# Substitutions in an antibody Fv against an archaeal DUF86 protein

A glutamate near the end of a helix was the most distinctive residue of this site, with both antibody chains hydrogen-bonding to it. It belongs to the target, a DUF86 domain-containing protein from Archaea. All structures and outcomes described here were computed, and none was measured.

Target sequence: MNLKDLIREVIERGIYYEGAIILKSLAEKLHDIEKGEGDCGIIEAFEIGLLLGSLRNHLFYDEYIKLENLVLDSIEKCLLRKK

Starting Fv: VH: QVQLQESGPGLVKPSETLSLTCTVSGGSSDQGLPGAGWIRQPPGKGLEWIGSIQNSGDTKYNPSLKSRVTISVDTSKNQFSLKMNSMTAADTAVYYCARPHIAINLDTTGSLAFMFAYWGQGTLVTVSS VL: QSALTQPPSVSGAPGQRVAISCTGSSANIDADKAVHWYQQLPRTAPKLLIYGNDFQRSGVPDRFSGSQSGTSASLVITGLQPEDEADYFCQSADGDTRIAVFGTGTKVTVL

The two are predicted to dock like this:
């Protein structure tokens, strides 16, 4: 499952405005990393982690675990690219 | 499955007030429903947004209708209400309630926006003497 | 006011491609707002097809697709089927004011 499919599931079941803001912010950061325009240094990874943690109350458990895996994969790919 | 049903009078006299109710059934109350929207469609014409209300009671109205429209919520009954004053023949239309969901744009160029994911069947309101 | 302009009608033969434009104006909707699309079959309520410019709602056939560029959005139907004959409406909403605006509507006719 990719990020777009996960977001579709969340939007169609419904999400509160506050959760939508956080999800959009996280998705923008992951998109920048995918394009090679994002940074995955310690500060940026920490900010991504804070956004992910803030979504715990807005996502079902299985949605949260899927998103966590996507975030970790994206950060790992970004770090390997820097080497 | 979330279902919406409009109820109210099908006939309203000119200058009187329309009062409609939208009852929401099905779905889980813990899914964080953002409220309801009211949309109307004159026979053979397009869709016109009337207004929307969040579960918090926060409301937004079409500027062209704002002076005569009130939308409210009764969270204990899972009901949303539309009142529209000073009805005229131009207000004859099918009135829909709909469940707004928040959309996200993945390409990062758009803001958050409301879309109407579920709609009631609609109720025809005729304004006639 | 309706801010989003659509052609009144488009037509195509079965199997063909049709496109429906939805154009905003600077007085109503900024070009970077997300656009949603609804199908309305005769005597029925509108049904959400596409949201957030290009997300297909679950259960919508792949032949329906959406895109947005500048002040315009487009709904494309490929492989046109007789059951696609309906009215189609675009919709946008301002994220700051949360005012929703519908398009003028387009009738799709299958020849």
């Amino acid at each position: 499952m990719n990020l777009k499919d996960l977001i579709r599931e969340v939007i169609e079941r419904g999400i509160y405005y506050e959760g939508a803001i956080i999800l959009k912010s996280l998705a923008e950061k992951l998109h920048d990393i995918e394009k090679g325009e994002g940074d995955c240094g310690i500060i940026e990874a920490f900010e991504i982690g804070l956004l992910l943690g803030s979504l715990r109350n807005h996502l079902f458990y299985d949605e949260y675990i899927k998103l966590e895996n996507l975030v970790l994969d994206s950060i790992e790919k970004c770090l390997l690219r820097k080497k | 499955q979330v279902q919406l049903q409009e109820s109210g009078p099908g006939l309203v006299k000119p200058s009187e007030t329309l009062s409609l109710t939208c009852t929401v059934s099905g779905g889980s109350s813990d899914q964080g429903l953002p409220g309801a929207g009211w949309i109307r469609q004159p026979p053979g014409k397009g869709l016109e947004w009337i207004g929307s209300i969040q579960n918090s009671g926060d409301t937004k109205y079409n500027p062209s209708l704002k002076s005569r429209v009130t939308i409210s919520v009764d969270t204990s009954k899972n009901q949303f209400s539309l009142k529209m004053n000073s009805m005229t023949a131009a207000d004859t239309a099918v009135y829909y309630c709909a469940r707004p969901h928040i959309a996200i744009n993945l390409d990062t160029t758009g803001s958050l926006a409301f879309m109407f994911a579920y709609w009631g069947q609609g109720t025809l309101v005729t304004v006639s003497s | 006011q309706s801010a989003l302009t659509q052609p009144p009608s488009v037509s195509g033969a079965p199997g063909q491609r049709v496109a429906i434009s939805c154009t905003g104006s600077s007085a109503n909707i900024d070009a970077d707002k997300a656009v949603h699309w609804y199908q309305q079959l005769p005597r029925t309520a509108p049904k959400l097809l596409i949201y957030g410019n290009d997300f297909q709602r679950s259960g919508v056939p792949d032949r329906f697709s959406g895109s947005q560029s500048g002040t315009s959005a487009s709904l494309v139907i490929t492989g046109l089927q007789p059951e696609d004959e309906a009215d189609y409406f675009c919709q946008s909403a301002d994220g700051d004011t949360r005012i929703a605006v519908f398009g003028t509507g387009t009738k799709v006719t299958v020849l």

Numbering is sequential along each chain. The glutamate, target E12, met heavy-chain H101 and light-chain Y51 and S58. CDR-H3 lay across the target's helical I7, I11, Y17, A20 and K24, while CDR-L2 faced its K4 and R8. Each round was compared with the parent, the best design up to that point.

## Round 1

Heavy-chain G32S + light-chain S58Y changed a glycine that grazed target I15 and Y16 and a serine whose side chain and backbone hydrogen-bonded to target E12. The pair was predicted to impair binding. S32 bonded to Y16, and Y58 reached target D5, R8 and E9 but kept only the backbone bond to E12. Losing the serine's short polar link may have outweighed those gains.

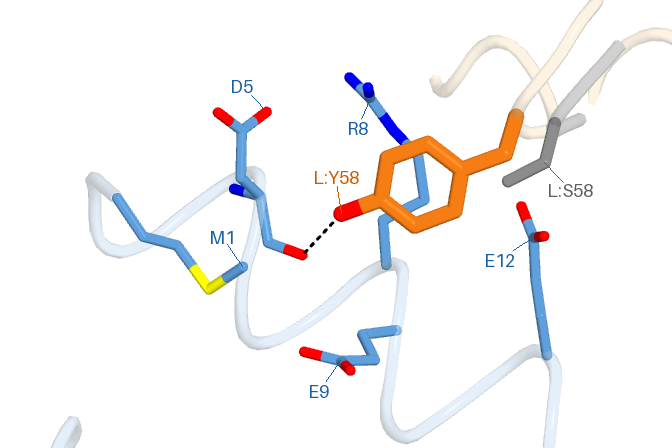
Light-chain S58Y near target D5, R8, E9 and E12, with the old side chain gray, the new one orange and target residues blue. Only one of the repeated predictions is pictured each time, with dashes for its possible hydrogen bonds; the text counts only contacts that most of the models share.

## Round 2

Heavy-chain I102V + T108S trimmed two CDR-H3 residues, the first resting on target Y17 and A20, the second just brushing target E28. In the model, binding appeared unaffected, and the parent stayed. V102 kept the same partners and S108 remained peripheral, suggesting that neither lost carbon had mattered much.

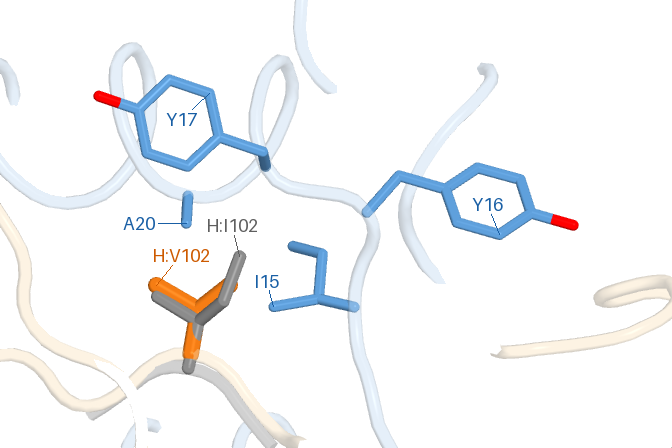
Heavy-chain I102V beside target Y16, Y17 and A20.

## Round 3

Heavy-chain Y118N + light-chain R57I replaced two residues at the fringe of target E12. What this variant did to predicted binding was reduce it. N118 made no lasting contact, while I57 lay against E12. Exchanging a positive charge for a hydrocarbon beside a carboxylate was a plausible cost, though the tyrosine may also have supported CDR-H3.

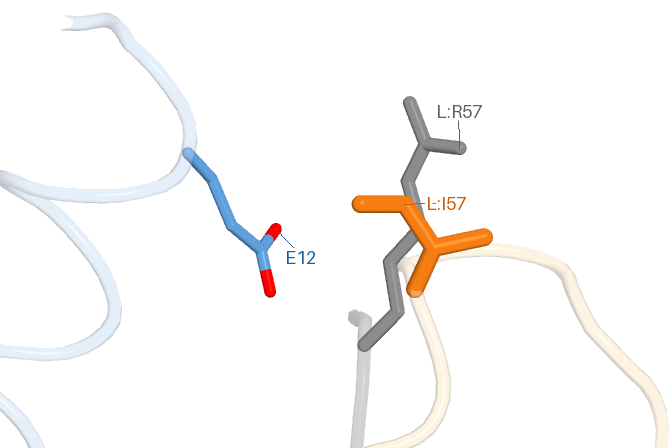
Light-chain R57I next to target E12.

## Round 4

Heavy-chain P34Y + S111G altered CDR-H1 and CDR-H3 positions that had no regular contact with the target. Under this variant, interaction was predicted to be favored, and it became the parent. Y34 lay against target I15 and Y16 and hydrogen-bonded to the I15 backbone. Heavy-chain N105 gained a backbone bond to target K24, and heavy-chain L106 reached target A27. The tyrosine's reach and the glycine's flexibility could both have helped.

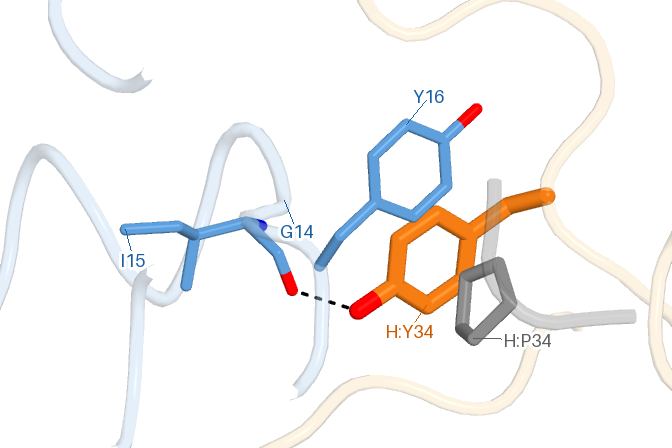
Heavy-chain P34Y at target G14, I15 and Y16.

## Round 5

Heavy-chain I104Q + light-chain D54K changed an isoleucine seated on target I7 and K24 and an aspartate now only loosely near target K4. These substitutions were predicted to impair binding severely. The Fv could not be placed reliably, so there were no contacts to read. An amide on a greasy patch and a lysine facing another lysine were both reasonable suspects.

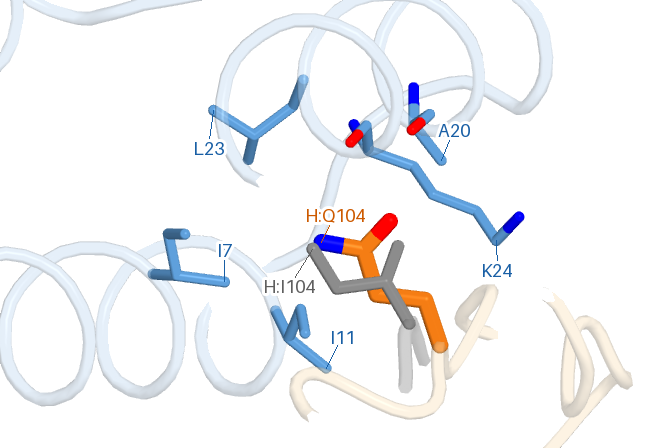
Heavy-chain I104Q with target I7, I11, L23 and K24.

## Round 6

Heavy-chain I104F + light-chain Q56R changed the same isoleucine and a glutamine whose backbone bonded to target R8. The modeled pair seemed to leave binding where it was, and was not kept. F104 added target I11 and L23 to its partners, and R56 preserved the backbone bond. Heavy-chain N105 and Y118 lost hydrogen bonds, however, and an arginine near R8 may have offset the broader packing.

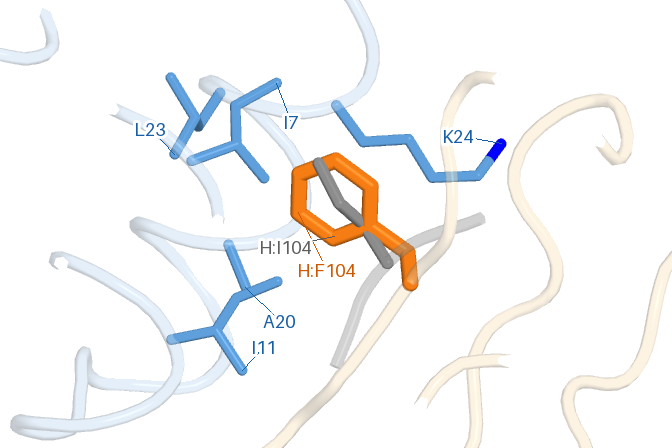
Heavy-chain I104F among target I7, I11, L23 and K24.

## Round 7

Light-chain D54R + G95L replaced the aspartate near target K4 and a CDR-L3 glycine that stood clear of the target. The predicted effect on binding was a large reduction. L95 reached target Y17, but R54 brought a positive charge close to K4. Repulsion would fit both this result and round 5, although neither changed position 54 alone.

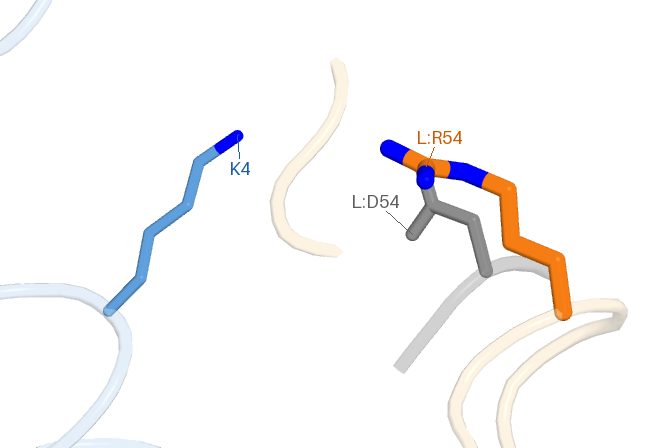
Light-chain D54R facing target K4.

## Round 8

Heavy-chain I102V + light-chain F55R combined the trim over target Y17 and A20 with replacement of a ring lying on target K4 and I7. Interaction was computed to be disfavored. V102 again held its contacts, whereas R55 gave up the ring's packing and put like charge near K4. Since I102V had been tolerated in round 2, the arginine was the likelier cause.

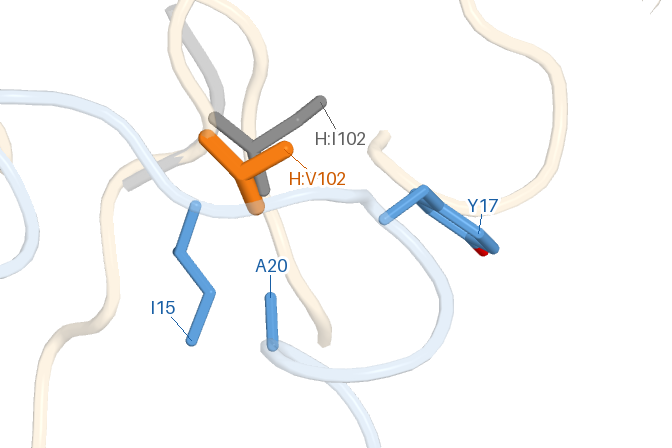
Heavy-chain I102V with target I15, Y17 and A20.

## Round 9

Heavy-chain R99Y + L106I changed an arginine at the edge of target R13 and a leucine touching target I7 and A27. Predicted binding suffered badly. No dependable arrangement of the complex emerged, so contacts could not explain the loss. Either substitution might have disturbed the shape of CDR-H3.

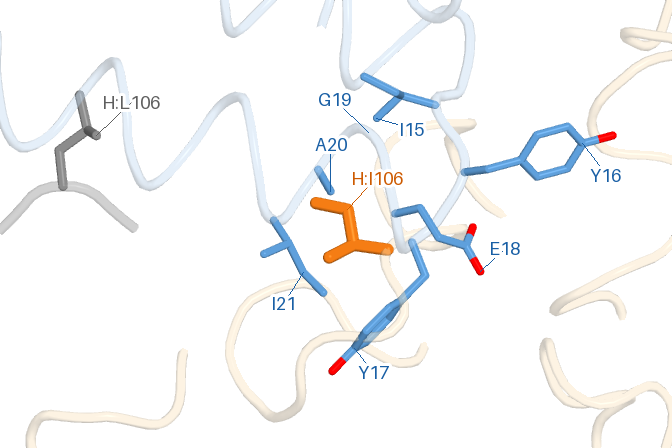
Heavy-chain L106I, with the variant superimposed on the parent's placement and target I15 through I21 drawn.

## Round 10

Heavy-chain H101N + L112G changed a histidine that bonded to the target backbone at I11 and E12 and lay along E12 to G14, and a leucine covering target Y17, A20, I21 and K24. As modeled, the pair appeared to weaken binding greatly. N101 kept the hydrogen bonds without the packing, and G112 no longer held any contact. Uncovering the leucine's broad hydrophobic patch was probably the larger cost.

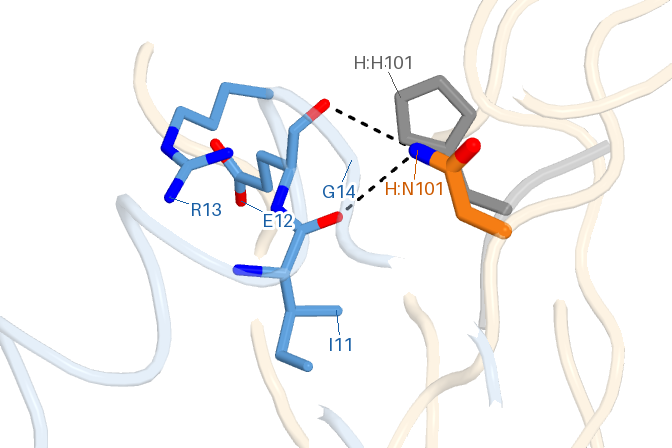
Heavy-chain H101N beside target I11, E12, R13 and G14.

## Round 11

Heavy-chain G32I + A103L enlarged two small residues that skimmed target Y16 and I11, respectively. Relative to the parent, predicted binding fell. I32 found no stable partner, L103 still hardly met I11, and heavy-chain G110 lost its backbone bond to target K24. The added bulk seemed to shift the loops without filling anything.

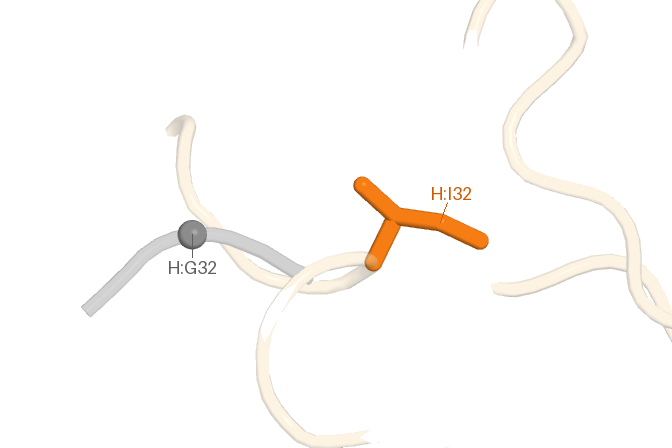
Heavy-chain G32I, with the old binder superimposed on the new placement and no target residue near enough to draw.

## Round 12

Heavy-chain L106P + T108W replaced the leucine on target I7 and A27 and a threonine bordering target K24 and E28. The interaction was predicted to be less favorable. P106 withdrew to a glancing contact with target K4, while W108 covered target I7, A27, E28 and H31. The tryptophan took over the leucine's patch, but proline may have distorted the loop, as neighboring N105 lost its backbone bond to K24.

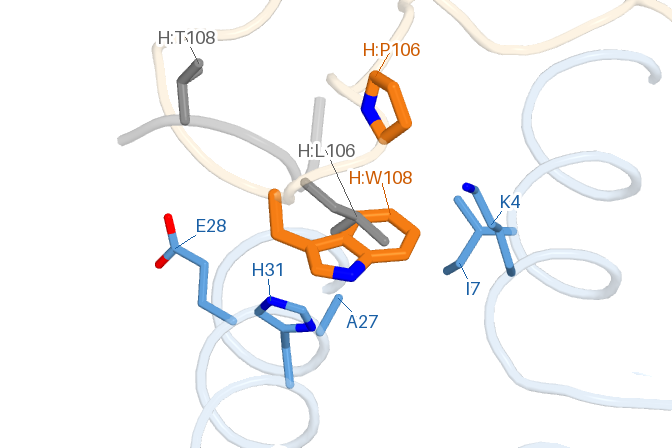
Heavy-chain L106P + T108W near target K4, I7, A27, E28 and H31, with the old binder superimposed on the new placement.

## Round 13

Heavy-chain I104F + light-chain A34L changed the isoleucine on target I7 and K24 and a CDR-L1 alanine away from the target. The pair was predicted to improve binding, and it became the parent. F104 again spanned target I7, I11, L23 and K24, and heavy-chain L106 extended to target E28 and H31, while L34 stayed off the target. The same contact changes had appeared in round 6, so they did not explain the difference. Q56R may have masked a benefit there, or A34L may have helped indirectly here.

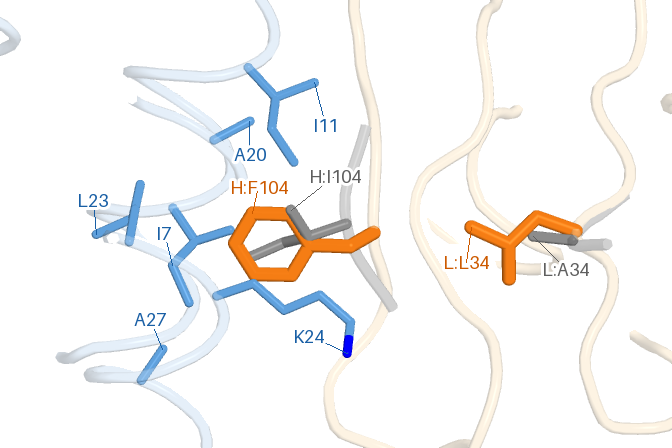
Heavy-chain I104F + light-chain A34L, with target I7, I11, L23 and K24.

## Round 14

Heavy-chain D30Y + A103F put rings in place of residues that now touched target F60 and I11, respectively. In the model, binding appeared heavily impaired. Both rings kept those partners, but light-chain Y51 lost target I11, heavy-chain L112 lost target I21, and heavy-chain Q31 lost its backbone bond to target Y16. Crowding at position 103 would agree with round 11, though D30Y may have contributed.

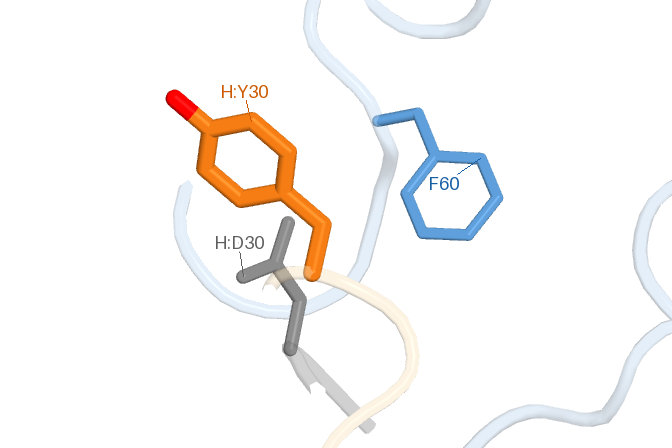
Heavy-chain D30Y beside target F60.

## Round 15

Heavy-chain L33R + light-chain F55I replaced a leucine that grazed target Y16 and a phenylalanine now resting on target R8. What this did to computed binding was improve it, and the variant became the parent. R33 lay against Y16, I55 kept the R8 contact, and heavy-chain L106 gained target K4, although light-chain Q56 lost its bond to R8. Arginine suits an aromatic face, and the smaller isoleucine may have let CDR-H3 settle closer; the two effects were not separated.

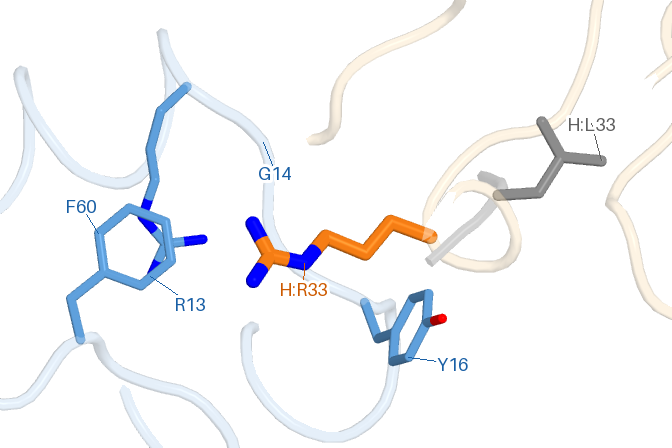
Heavy-chain L33R near target R13, G14, Y16 and F60.

## Round 16

Heavy-chain R33K + H101N changed the arginine on target Y16 and the histidine that bonded to the target backbone at I11 and E12 and touched R13 and G14. Interaction was predicted to be essentially unaffected, and the parent stayed. K33 still lay on Y16, and N101 kept the hydrogen bonds while shedding the packing. This tolerance pointed to L112G as the main liability in round 10.

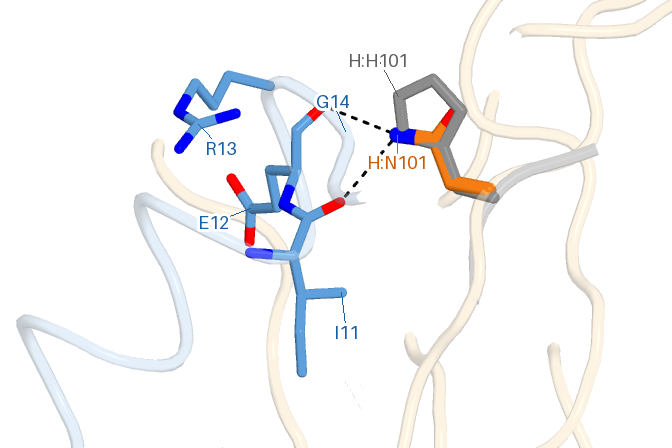
Heavy-chain H101N along target I11 through G14.

## Round 17

Heavy-chain L106F + light-chain Y51T changed a leucine now surrounded by target L3, K4, I7, A27, E28 and H31, and a framework tyrosine that lay on target I11 and E12 and bonded to E12. Predicted binding dropped steeply. F106 kept the leucine's partners, but T51 fell out of contact, and heavy-chain D107 lost a salt bridge to target K4. Threonine was presumably too short to stand in for the tyrosine, though strain from F106 could not be excluded.

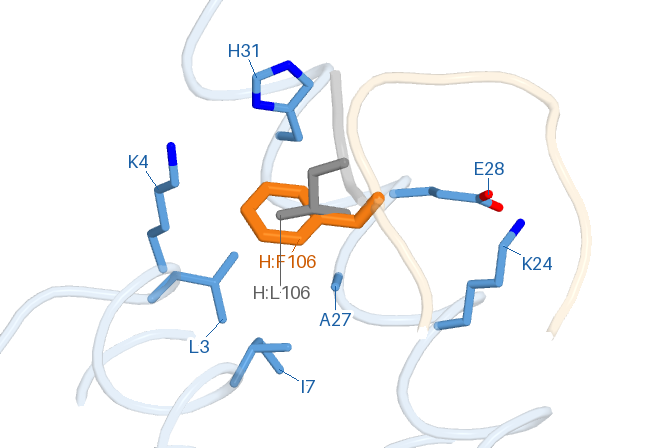
Heavy-chain L106F among target L3, K4, I7, A27, E28 and H31.

## What the predictions favor

The best design came from round 15, carrying heavy-chain L33R + P34Y + I104F + S111G and light-chain A34L + F55I. Its interface was modeled with confidence, and its predicted binding was far better than that of the starting Fv.

Final Fv: VH: QVQLQESGPGLVKPSETLSLTCTVSGGSSDQGRYGAGWIRQPPGKGLEWIGSIQNSGDTKYNPSLKSRVTISVDTSKNQFSLKMNSMTAADTAVYYCARPHIAFNLDTTGGLAFMFAYWGQGTLVTVSS VL: QSALTQPPSVSGAPGQRVAISCTGSSANIDADKLVHWYQQLPRTAPKLLIYGNDIQRSGVPDRFSGSQSGTSASLVITGLQPEDEADYFCQSADGDTRIAVFGTGTKVTVL

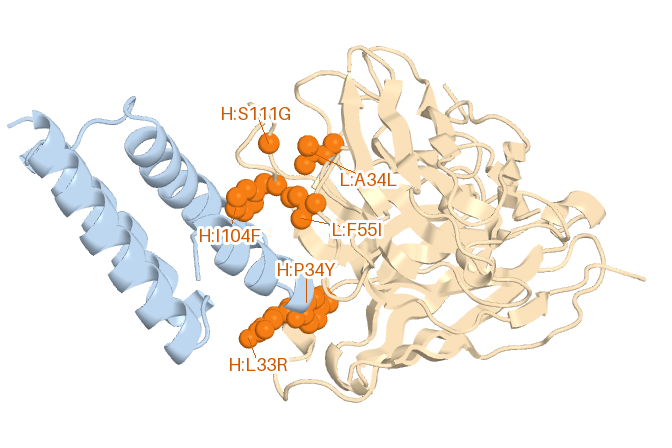
The whole final complex, with the target pale blue, the binder pale orange and side chains that differ from the start as orange spheres.

The predictions favored hydrophobic CDR-H3 side chains across the target's helices: heavy-chain F104 on I7, I11 and L23, L106 between I7 and A27, and L112 with isoleucine or valine at 102 over Y17 and A20. Around target E12 they favored hydrogen bonding, from light-chain Y51 and S58 and from histidine or asparagine at heavy-chain 101. The target's G14 to Y16 loop suited tyrosine at heavy-chain 34 and arginine or lysine at 33, while target K4 paired with heavy-chain D107.

Because substitutions came in pairs, the warnings are inferences. The models argued against positive charge at light-chain 54 or 55 near target K4, larger residues at heavy-chain 32 or 103, a polar residue at heavy-chain 104, replacing heavy-chain L106, and shortening heavy-chain L112 or light-chain Y51.